Target, a resolvase HTH domain-containing protein from Eubacterium: MDPYEQIRLLEDQLQTKKEYISKLEAQLEAQNSRGAGRKRKLNSKDIELIKSYRAKGCTYAEIAENFGLSVGSVYNYCNH

Starting antibody Fv: VH: QVQLVQSGAEVKKPGASVKVSCKASGYNFSFFGINWVRQAPGQGLEWMGWIQPLLGKTDYAQKVQGRVTMTADTSTSTAYMDLRSLRSDDTAVYYCARGNPRYARGMMDVWGQGTTVTVSS VL: DIVMTQTPLSLSVTPGQPASISCKSSQSLLDEDDDVLLYWYLQKPGQPPQLLIYEVSYRFSGVPDRFSGSGSGTDFTLKISRVEAEDVGIYYCMQSLQSPYTFGQGTKVEIK

Predicted complex (target, then binder):
């Protein structure tokens, strides 16, 4: 398999994983609607902090764990 | 469990300095801001400032600007508040409080036990 | 600075009765993302403050549902539907829209 075809396949797999992660996030939010305090959507200041942590060399997983977010969400905020 | 443990009580003379420590445990210290809030005897709460430990970014209340330095040591998970040129009206209990970035800026979801600083001549 | 004004400053309540505390800000607490940056804290006797309500109306984890927050713009209210002995202390509202973050004067709640 040529290297460009391998890159394309990896990009497709990444997109599929992002979509699956988004689905799981929605399921978790539905489950977490019970009980104490509701989690809110991130605002522009929160996204600025996430980008700052990324610029300092933190991994997507480290940021996700500490913000209570999915890795896919952190990736999207940092790259879009 | 998330915990902030502060240094012990201090008695100081006017013109001196005090450095209060705040040691964090049970979470990733680098990712949460630390606020400093003081309370004079019989009085309400007064925000003094904030530091982001990983970024080193600080924001000080204008009332204490120029007299306060807030620092953090991520290797020991400890925040510090250094207040200089002490006056009698700096007599207060000083609290550190963790800011939770997920739920809003300035949200203080975990507090230290407080450090009493008494400034008397 | 944003001035936060609480009323009343002191409240004596029979156990099981409701309590209501008003907090007024000198300007709107709405930020550019449509969040309203108003918080409620309780300081029980001899303890540090603890978070009760964030962003006007959201109860923090572990806070009983007898506590509720409401309001908009510059006018905010904390309600306790049935005051219990453990609710004694000083209640503070706080804004984090702009530096310096500022607190109300506090409302002392006592059982009579």
């Amino acid at each position: 398999m040529d290297p460009y075809e391998q890159i394309r396949l990896l990009e497709d797999q990444l997109q599929t994983k992002k979509e699956y992660i988004s689905k799981l996030e929605a399921q978790l939010e539905a489950q977490n609607s019970r009980g104490a305090g509701r989690k809110r959507k991130l605002n522009s200041k929160d996204i600025e902090l996430i980008k700052s942590y990324r610029a300092k060399g933190c991994t997507y997983a480290e940021i996700a764990e500490n913000f209570g977010l999915s890795v896919g969400s952190v990736y999207n905020y940092c790259n879009h | 469990q998330v915990q902030l443990v502060q240094s012990g009580a201090e008695v100081k003379k006017p013109g001196a300095s005090v450095k209060v420590s705040c040691k964090a445990s049970g979470y990733n210290f680098s990712f949460f801001g630390i606020n400093w809030v003081r309370q004079a005897p019989g009085q309400g709460l007064e925000w003094m400032g904030w530091i982001q430990p990983l970024l080193g970014k600080t924001d000080y209340a204008q009332k204490v600007q120029g007299r306060v330095t807030m620092t953090a040591d991520t290797s020991t998970s400890t925040a510090y508040m250094d207040l200089r040129s002490l006056r009698s009206d700096d007599t207060a209990v000083y609290y550190c409080a963790r800011g939770n970035p997920r739920y809003a800026r300035g949200m203080m979801d975990v507090w230290g036990q407080g450090t009493t600083v008494t400034v008397s001549s | 600075d944003i001035v936060m004004t609480q009323t009343p400053l002191s409240l004596s309540v029979t156990p099981g009765q409701p309590a209501s505390i008003s907090c007024k800000s000198s300007q709107s607490l709405l930020d550019e993302d449509d969040d309203v940056l108003l918080y409620w804290y309780l300081q029980k006797p001899g303890q540090p403050p603890q978070l009760l309500i964030y962003e006007v109306s959201y109860r923090f984890s572990g806070v009983p549902d007898r506590f509720s927050g409401s309001g908009s713009g510059t006018d905010f209210t904390l309600k306790i539907s049935r005051v219990e002995a453990e609710d004694v202390g000083i209640y503070y509202c706080m804004q984090s829209l702009q530096s310096p973050y500022t607190f109300g004067q506090g409302t002392k709640v006592e059982i009579k």

The site is mostly helical. At one end, the loop R40 to N43 leads into the polar S44, K45 and D46. Further along, L49, Y53, C58, I63 and F67 offer hydrophobic surface, bordered by S52, K56, E62 and N66.

Binder residues carry H: for heavy or L: for light, target residues have no prefix, and numbering is sequential along each chain. All structures and outcomes here come from computation, not from experiment. Each design mutates the incumbent, the best design so far, beginning with an Fv that the model cannot place reliably on the target.

## Design 1

H:Y103N leaves predicted binding about the same. This CDR-H3 mutation trades an aromatic ring for a small amide, but neither version docks convincingly, so there are no contacts to compare. The starting Fv remains the incumbent.

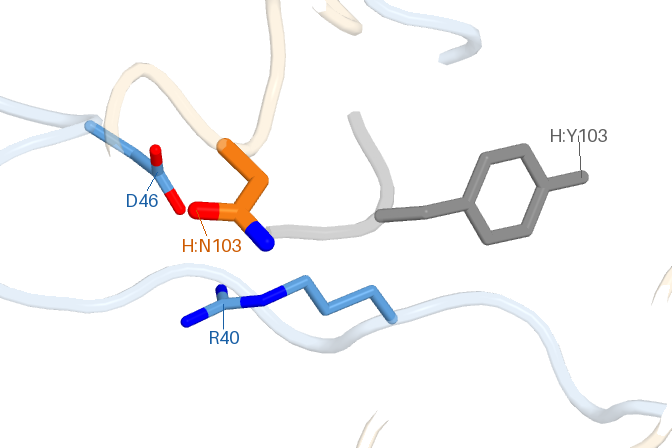
H:Y103N near R40 and D46, with the old binder laid onto the new pose, the old side chain gray, the new one orange and target residues blue. Here and below, any dashes link polar atoms that lie close in one sampled model; a bond that most other predictions lack is treated as absent in the text.

## Design 2

H:N28V + H:F31N is less likely to bind, by the model, and is dropped. In CDR-H1, one amide becomes a branched hydrocarbon and a phenyl ring becomes an amide. Placement is uncertain before and after, so contacts cannot explain the decline.

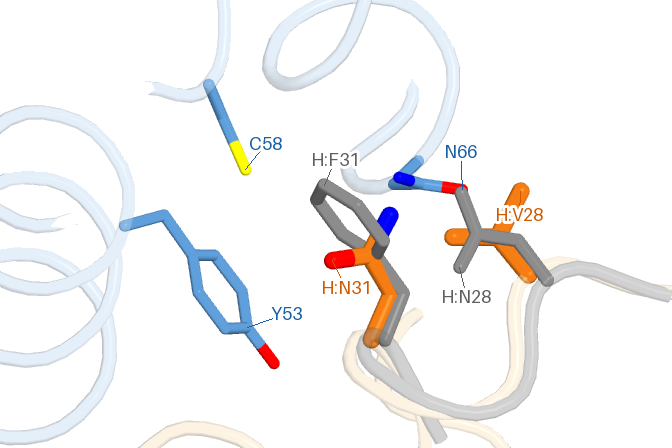
H:N28V + H:F31N with Y53, C58 and N66, the old binder superimposed on the new pose.

## Design 3

H:S30R + H:F32H is predicted to strengthen binding and becomes the incumbent. The Fv now has a defined position, in which H:R30 of CDR-H1 forms a salt bridge with E62. H:H32 makes no consistent contact with the target. Arginine has the reach and positive charge that serine lacks, making it the likelier contributor, although the histidine could act through the shape of the loop.

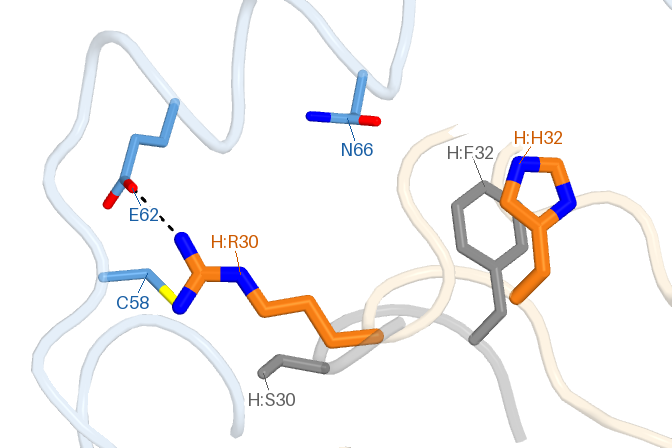
H:S30R + H:F32H with C58, E62 and N66.

## Design 4

H:A104D makes little difference to predicted binding and is not kept. In CDR-H3, H:A104 only grazes D46, and the aspartate finds no lasting partner. As the Fv shifts, H:Y103 gains contact with K45 and a hydrogen bond from its backbone to D46, while H:P101 leaves F67. These gains and losses may cancel.

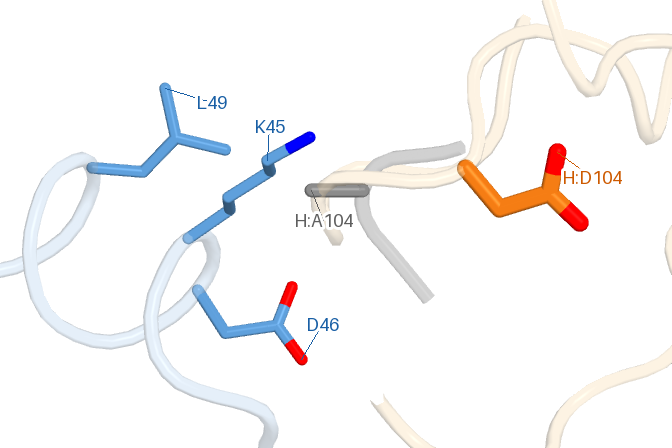
H:A104D with K45, D46 and L49.

## Design 5

H:L55Y + L:F60D is predicted to weaken binding, so the incumbent stays. H:L55 in CDR-H2 rests against S52, Y53 and K56, whereas L:F60 in CDR-L2 has no stable contact with the target. The mutant can no longer be placed with confidence. Tyrosine may be too bulky for the space leucine fills, though the new light-chain charge could also disturb the Fv.

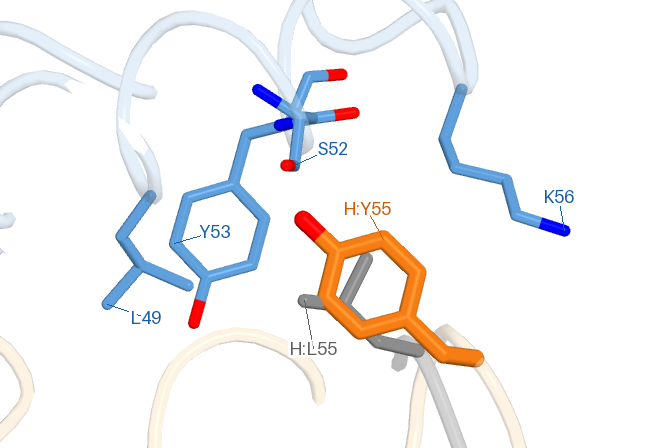
H:L55Y with L49, S52, Y53 and K56.

## Design 6

With H:L54F + H:R102P, the model finds binding more likely, and both mutations are carried forward. In CDR-H2, H:F54 keeps the leucine's contacts with Y53 and K56 and extends to C58. In CDR-H3, H:R102 lies against L42 and hydrogen-bonds to the F67 backbone; the proline gives these up to sit against F67.

The pose adjusts. The H:R30 backbone gains a hydrogen bond to Y53, H:K57 gains one to S52, and H:Y103 takes over at L42, while H:P101 loses F67. A broader ring and a stiffer loop could both suit this hydrophobic surface, but their shares cannot be separated.

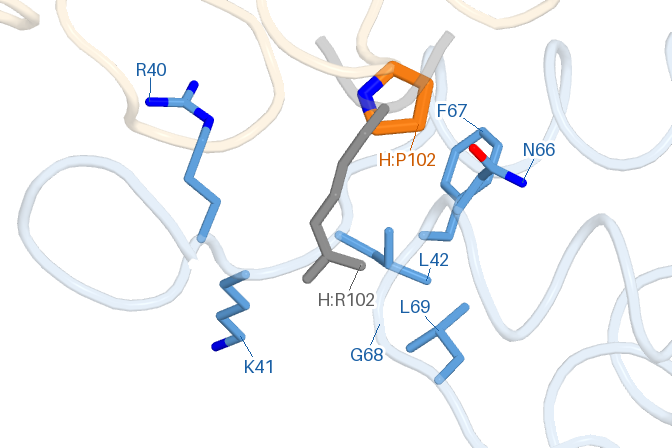
H:R102P with the target around L42, N66 and F67.

## Design 7

H:N28D strengthens predicted binding and joins the incumbent. The contacts do not explain why: this CDR-H1 residue goes from lying against N66 to just brushing it, and the shifted pose loses the hydrogen bond from H:K57 to S52. Since aspartate is about the size of asparagine, an effect of charge or loop conformation is possible.

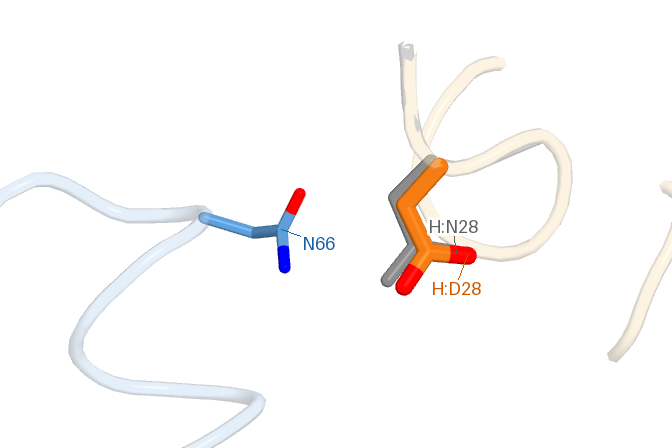
H:N28D beside N66, with the old binder overlaid on the new pose.

## Design 8

H:F31M + H:F54L is predicted to weaken binding and is set aside. H:F31 nestles among Y53, C58, E62, I63 and N66. Methionine keeps these neighbours and adds a hydrogen bond from its backbone to Y53. H:L54, however, holds only K56, giving up Y53 and C58.

In the altered pose, H:D28 bonds to N66 and H:Q52 leans on Y53, while the H:R30 backbone loses its bond to Y53. Reduced coverage at H:54 is a plausible cause, but flexible methionine may also be a poor substitute for a rigid ring.

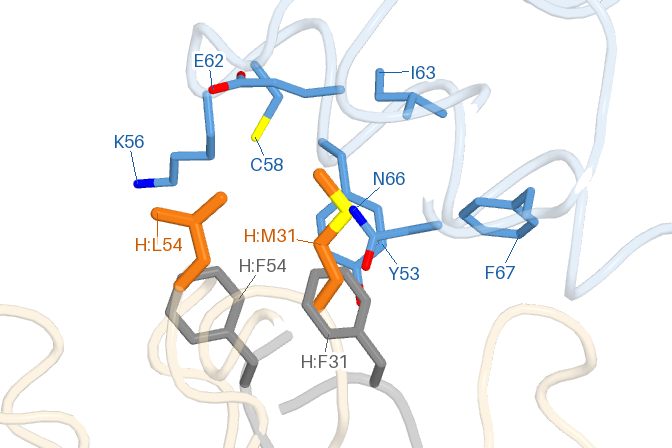
H:F31M + H:F54L with Y53, K56, C58, E62, I63, N66 and F67.

## Design 9

H:L55A + H:A104K + L:Y58N is far less likely to bind, by the model, and none of it is kept. In the incumbent, H:L55 covers S52, Y53 and K56, H:A104 skims D46 and L49, and L:Y58 in CDR-L2 lies against R38. The mutant has no dependable docking position. It shrinks side chains that supply packing and puts a long, charged one in CDR-H3, and any of these changes could be responsible.

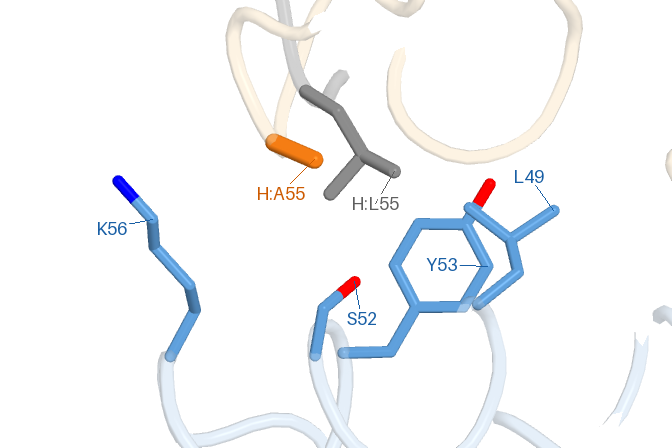
H:L55A with L49, S52, Y53 and K56.

## Design 10

L:L30V + L:D33E + L:L37Y is predicted to strengthen binding, giving a new incumbent. All lie in CDR-L1. L:D33 touches N43 and hydrogen-bonds to S44; the longer glutamate keeps both interactions, settles against S44 and also bonds to its backbone. L:Y37 adds a hydrogen bond to N43 where leucine has no regular contact, and L:30 has no steady partner in either form.

The Fv shifts and loses the salt bridge between L:E32 and K45. Better reach toward N43 and S44 probably outweighs that loss, though no single mutation can be credited.

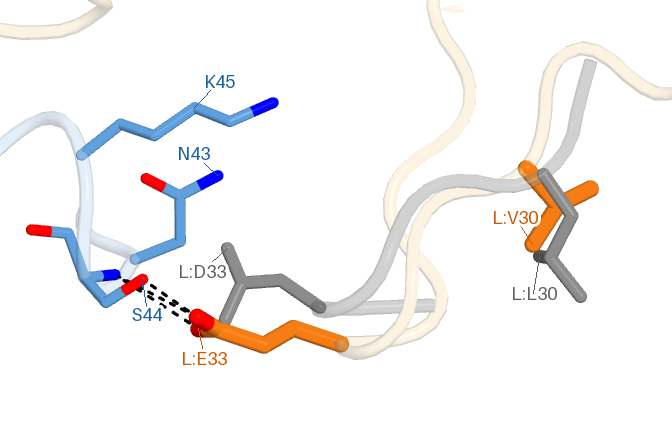
L:L30V + L:D33E with N43, S44 and K45.

## Design 11

H:F31V sharply weakens predicted binding, and phenylalanine stays. Valine retains Y53 and N66 but no longer reaches C58, E62 or I63. The backbone hydrogen bond to Y53 passes from H:R30 to H:V31, and H:D28 gains a bond to N66. As a lone mutation, this isolates the importance of H:F31, and suggests that a short branched side chain cannot span the patch, even though it is hydrophobic.

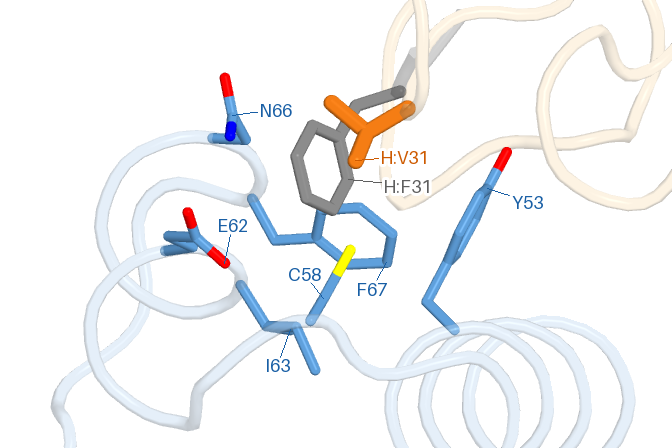
H:F31V with Y53, C58, E62, I63, N66 and F67.

## Design 12

The model makes H:F54D + L:E33Q much less likely to bind, and the pair is discarded. H:D54 keeps K56 but loses Y53 and C58, which a small carboxylate is ill suited to cover. L:Q33 still touches N43 but loses all of glutamate's interactions with S44, perhaps because a neutral amide accepts hydrogen bonds less strongly.

The accompanying shift separates L:D35 from N43 and L:Y58 from R38. New packing of H:D28 and H:P102 against N66, and of H:Y103 against D46, apparently cannot offset losses at both ends of the site.

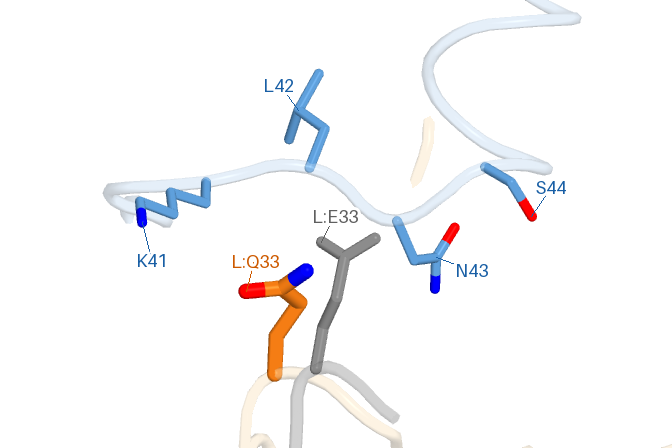
L:E33Q with K41, L42, N43 and S44.

## Design 13

H:G33A + H:Q52N is more likely to bind, by the model, and takes over as incumbent. Local contacts change little: H:33 in CDR-H1 has no persistent contact either way, and H:N52 in CDR-H2 hydrogen-bonds to Y53 just as glutamine does.

The gains appear in CDR-H3, where H:Y103 closes onto D46 and F67 and H:A104 onto K45. Meanwhile L:Y37 loses its bond to N43. Replacing a glycine and shortening an amide side chain may reduce flexibility and help the loops seat, but that link is an inference.

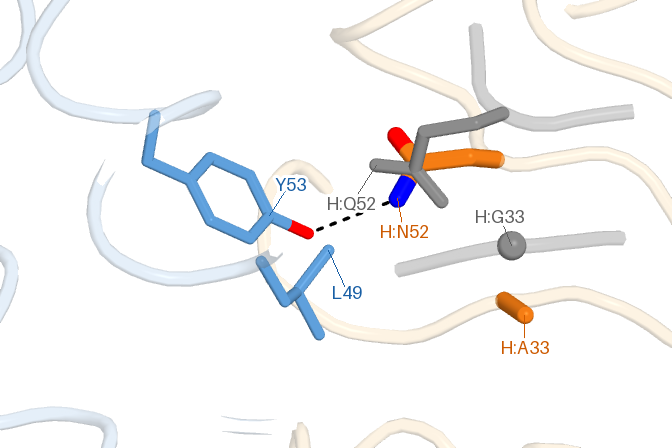
H:G33A + H:Q52N with L49 and Y53.

## Design 14

H:F31R + H:A104H is predicted to weaken binding greatly, leaving the incumbent in place. H:F31 spans Y53, C58, E62, I63 and N66, while H:A104 touches K45 and bonds through its backbone to D46. After mutation, the model finds no reliable arrangement. Arginine's charge may be costly on the hydrophobic patch even with E62 nearby, and histidine may crowd the close approach of CDR-H3.

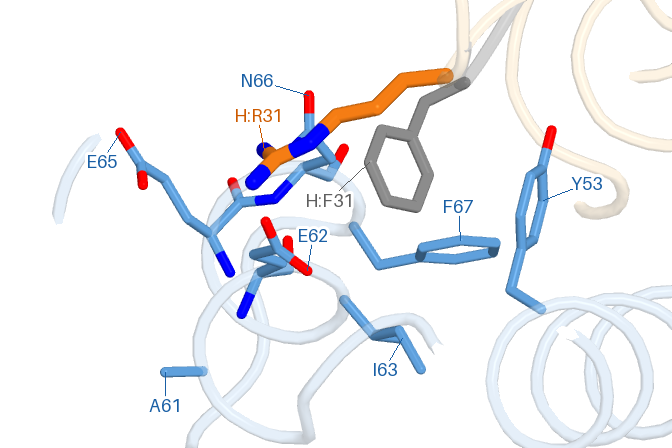
H:F31R laid onto the earlier design's pose, with target residues including Y53, E62, I63 and N66.

## Design 15

Predicted binding is far weaker with H:D28S + L:D31H, and neither is retained. H:S28 hydrogen-bonds to N66, which aspartate only brushes. In CDR-L1, L:D31 has a hydrogen bond to N43 and a salt bridge with K45; histidine stays against both residues but makes neither bond.

In the shifted pose, L:E33 loses its contact with N43 and its hydrogen bonds to S44, while L:E32 picks up bonds to S44 and L:Y37 to N43. Losing the charge pair with K45 is a likely cause, though the design also removes the aspartate favored in design 7.

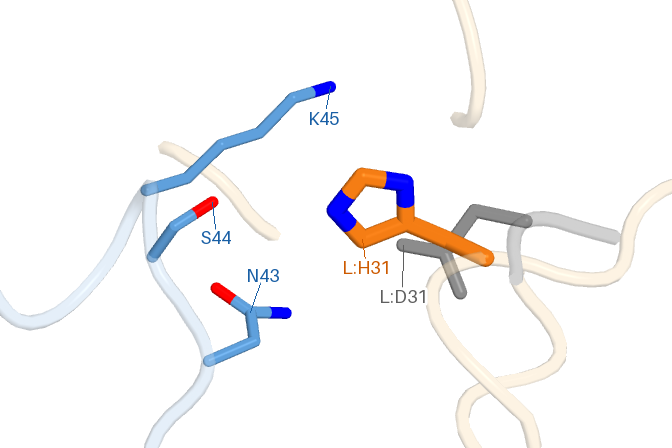
L:D31H with N43, S44 and K45.

## Design 16

H:F54I + H:A104I is less likely to bind, by the model, and is not adopted. H:I54 keeps only Y53, losing contact with K56 and C58 and the hydrogen bond from its backbone to K56. H:I104 loses alanine's hold on K45 and D46. As the Fv moves, H:Y103 parts from its packing against D46 and F67, and the H:R30 backbone releases Y53. Isoleucine may be too small at H:54 and too bulky at H:104, but the pairing leaves this open.

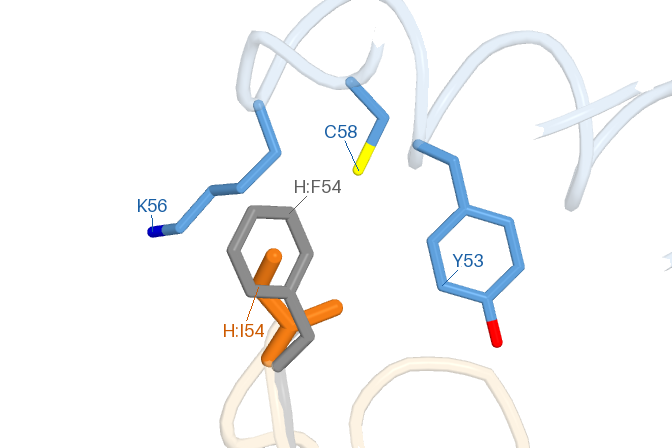
H:F54I with Y53, K56 and C58, the old binder laid onto the new pose.

## The resulting Fv

The best overall is design 13: VH: QVQLVQSGAEVKKPGASVKVSCKASGYDFRFHAINWVRQAPGQGLEWMGWINPFLGKTDYAQKVQGRVTMTADTSTSTAYMDLRSLRSDDTAVYYCARGNPPYARGMMDVWGQGTTVTVSS VL: DIVMTQTPLSLSVTPGQPASISCKSSQSLVDEEDDVYLYWYLQKPGQPPQLLIYEVSYRFSGVPDRFSGSGSGTDFTLKISRVEAEDVGIYYCMQSLQSPYTFGQGTKVEIK

It carries H:N28D + H:S30R + H:F32H + H:G33A + H:Q52N + H:L54F + H:R102P + L:L30V + L:D33E + L:L37Y. By the model, it is far more likely to bind than the starting Fv, and its interface is predicted with confidence.

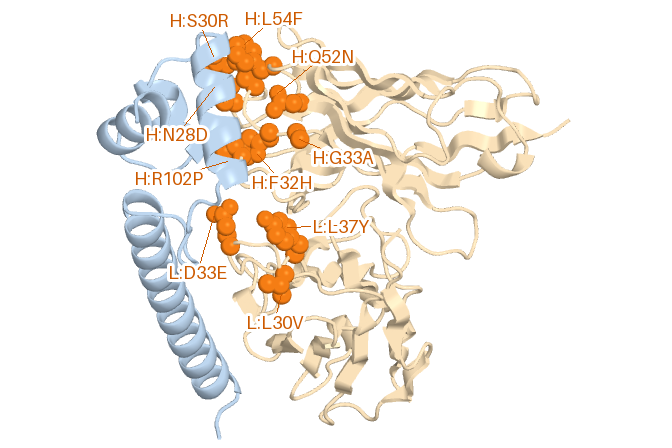
The whole final complex, with the target pale blue, the binder pale orange and side chains that differ from the start as orange spheres.

## What this target wants

The predictions favor broad hydrophobic coverage around Y53 and C58, with phenylalanine at H:31 and H:54 and leucine at H:55. The evidence is clearest for H:31, since the others change only in combinations. At the rim, H:R30 supplies a long positive side chain for E62, and H:N52 a short amide for Y53.

At the polar end, they favor acidic CDR-L1 residues: L:D31 for N43 and K45, the longer L:E33 for S44, and L:D35 for N43. CDR-H3 links these regions in the model, with H:P102 against N66 and F67, H:Y103 across R40, L42, D46 and F67, and small H:A104 close to K45 and D46. H:R105, which is never varied, pairs with D46 and bonds to the K41 backbone. Aspartate is also preferred at H:28, despite little direct contact.

The predictions argue against replacing the rings at H:31 and H:54, resizing H:55, or removing the negative charge at L:31 and L:33. Larger residues at H:104 are also suspect: aspartate is tolerated, but lysine, histidine and isoleucine appear only in designs with weaker predicted binding.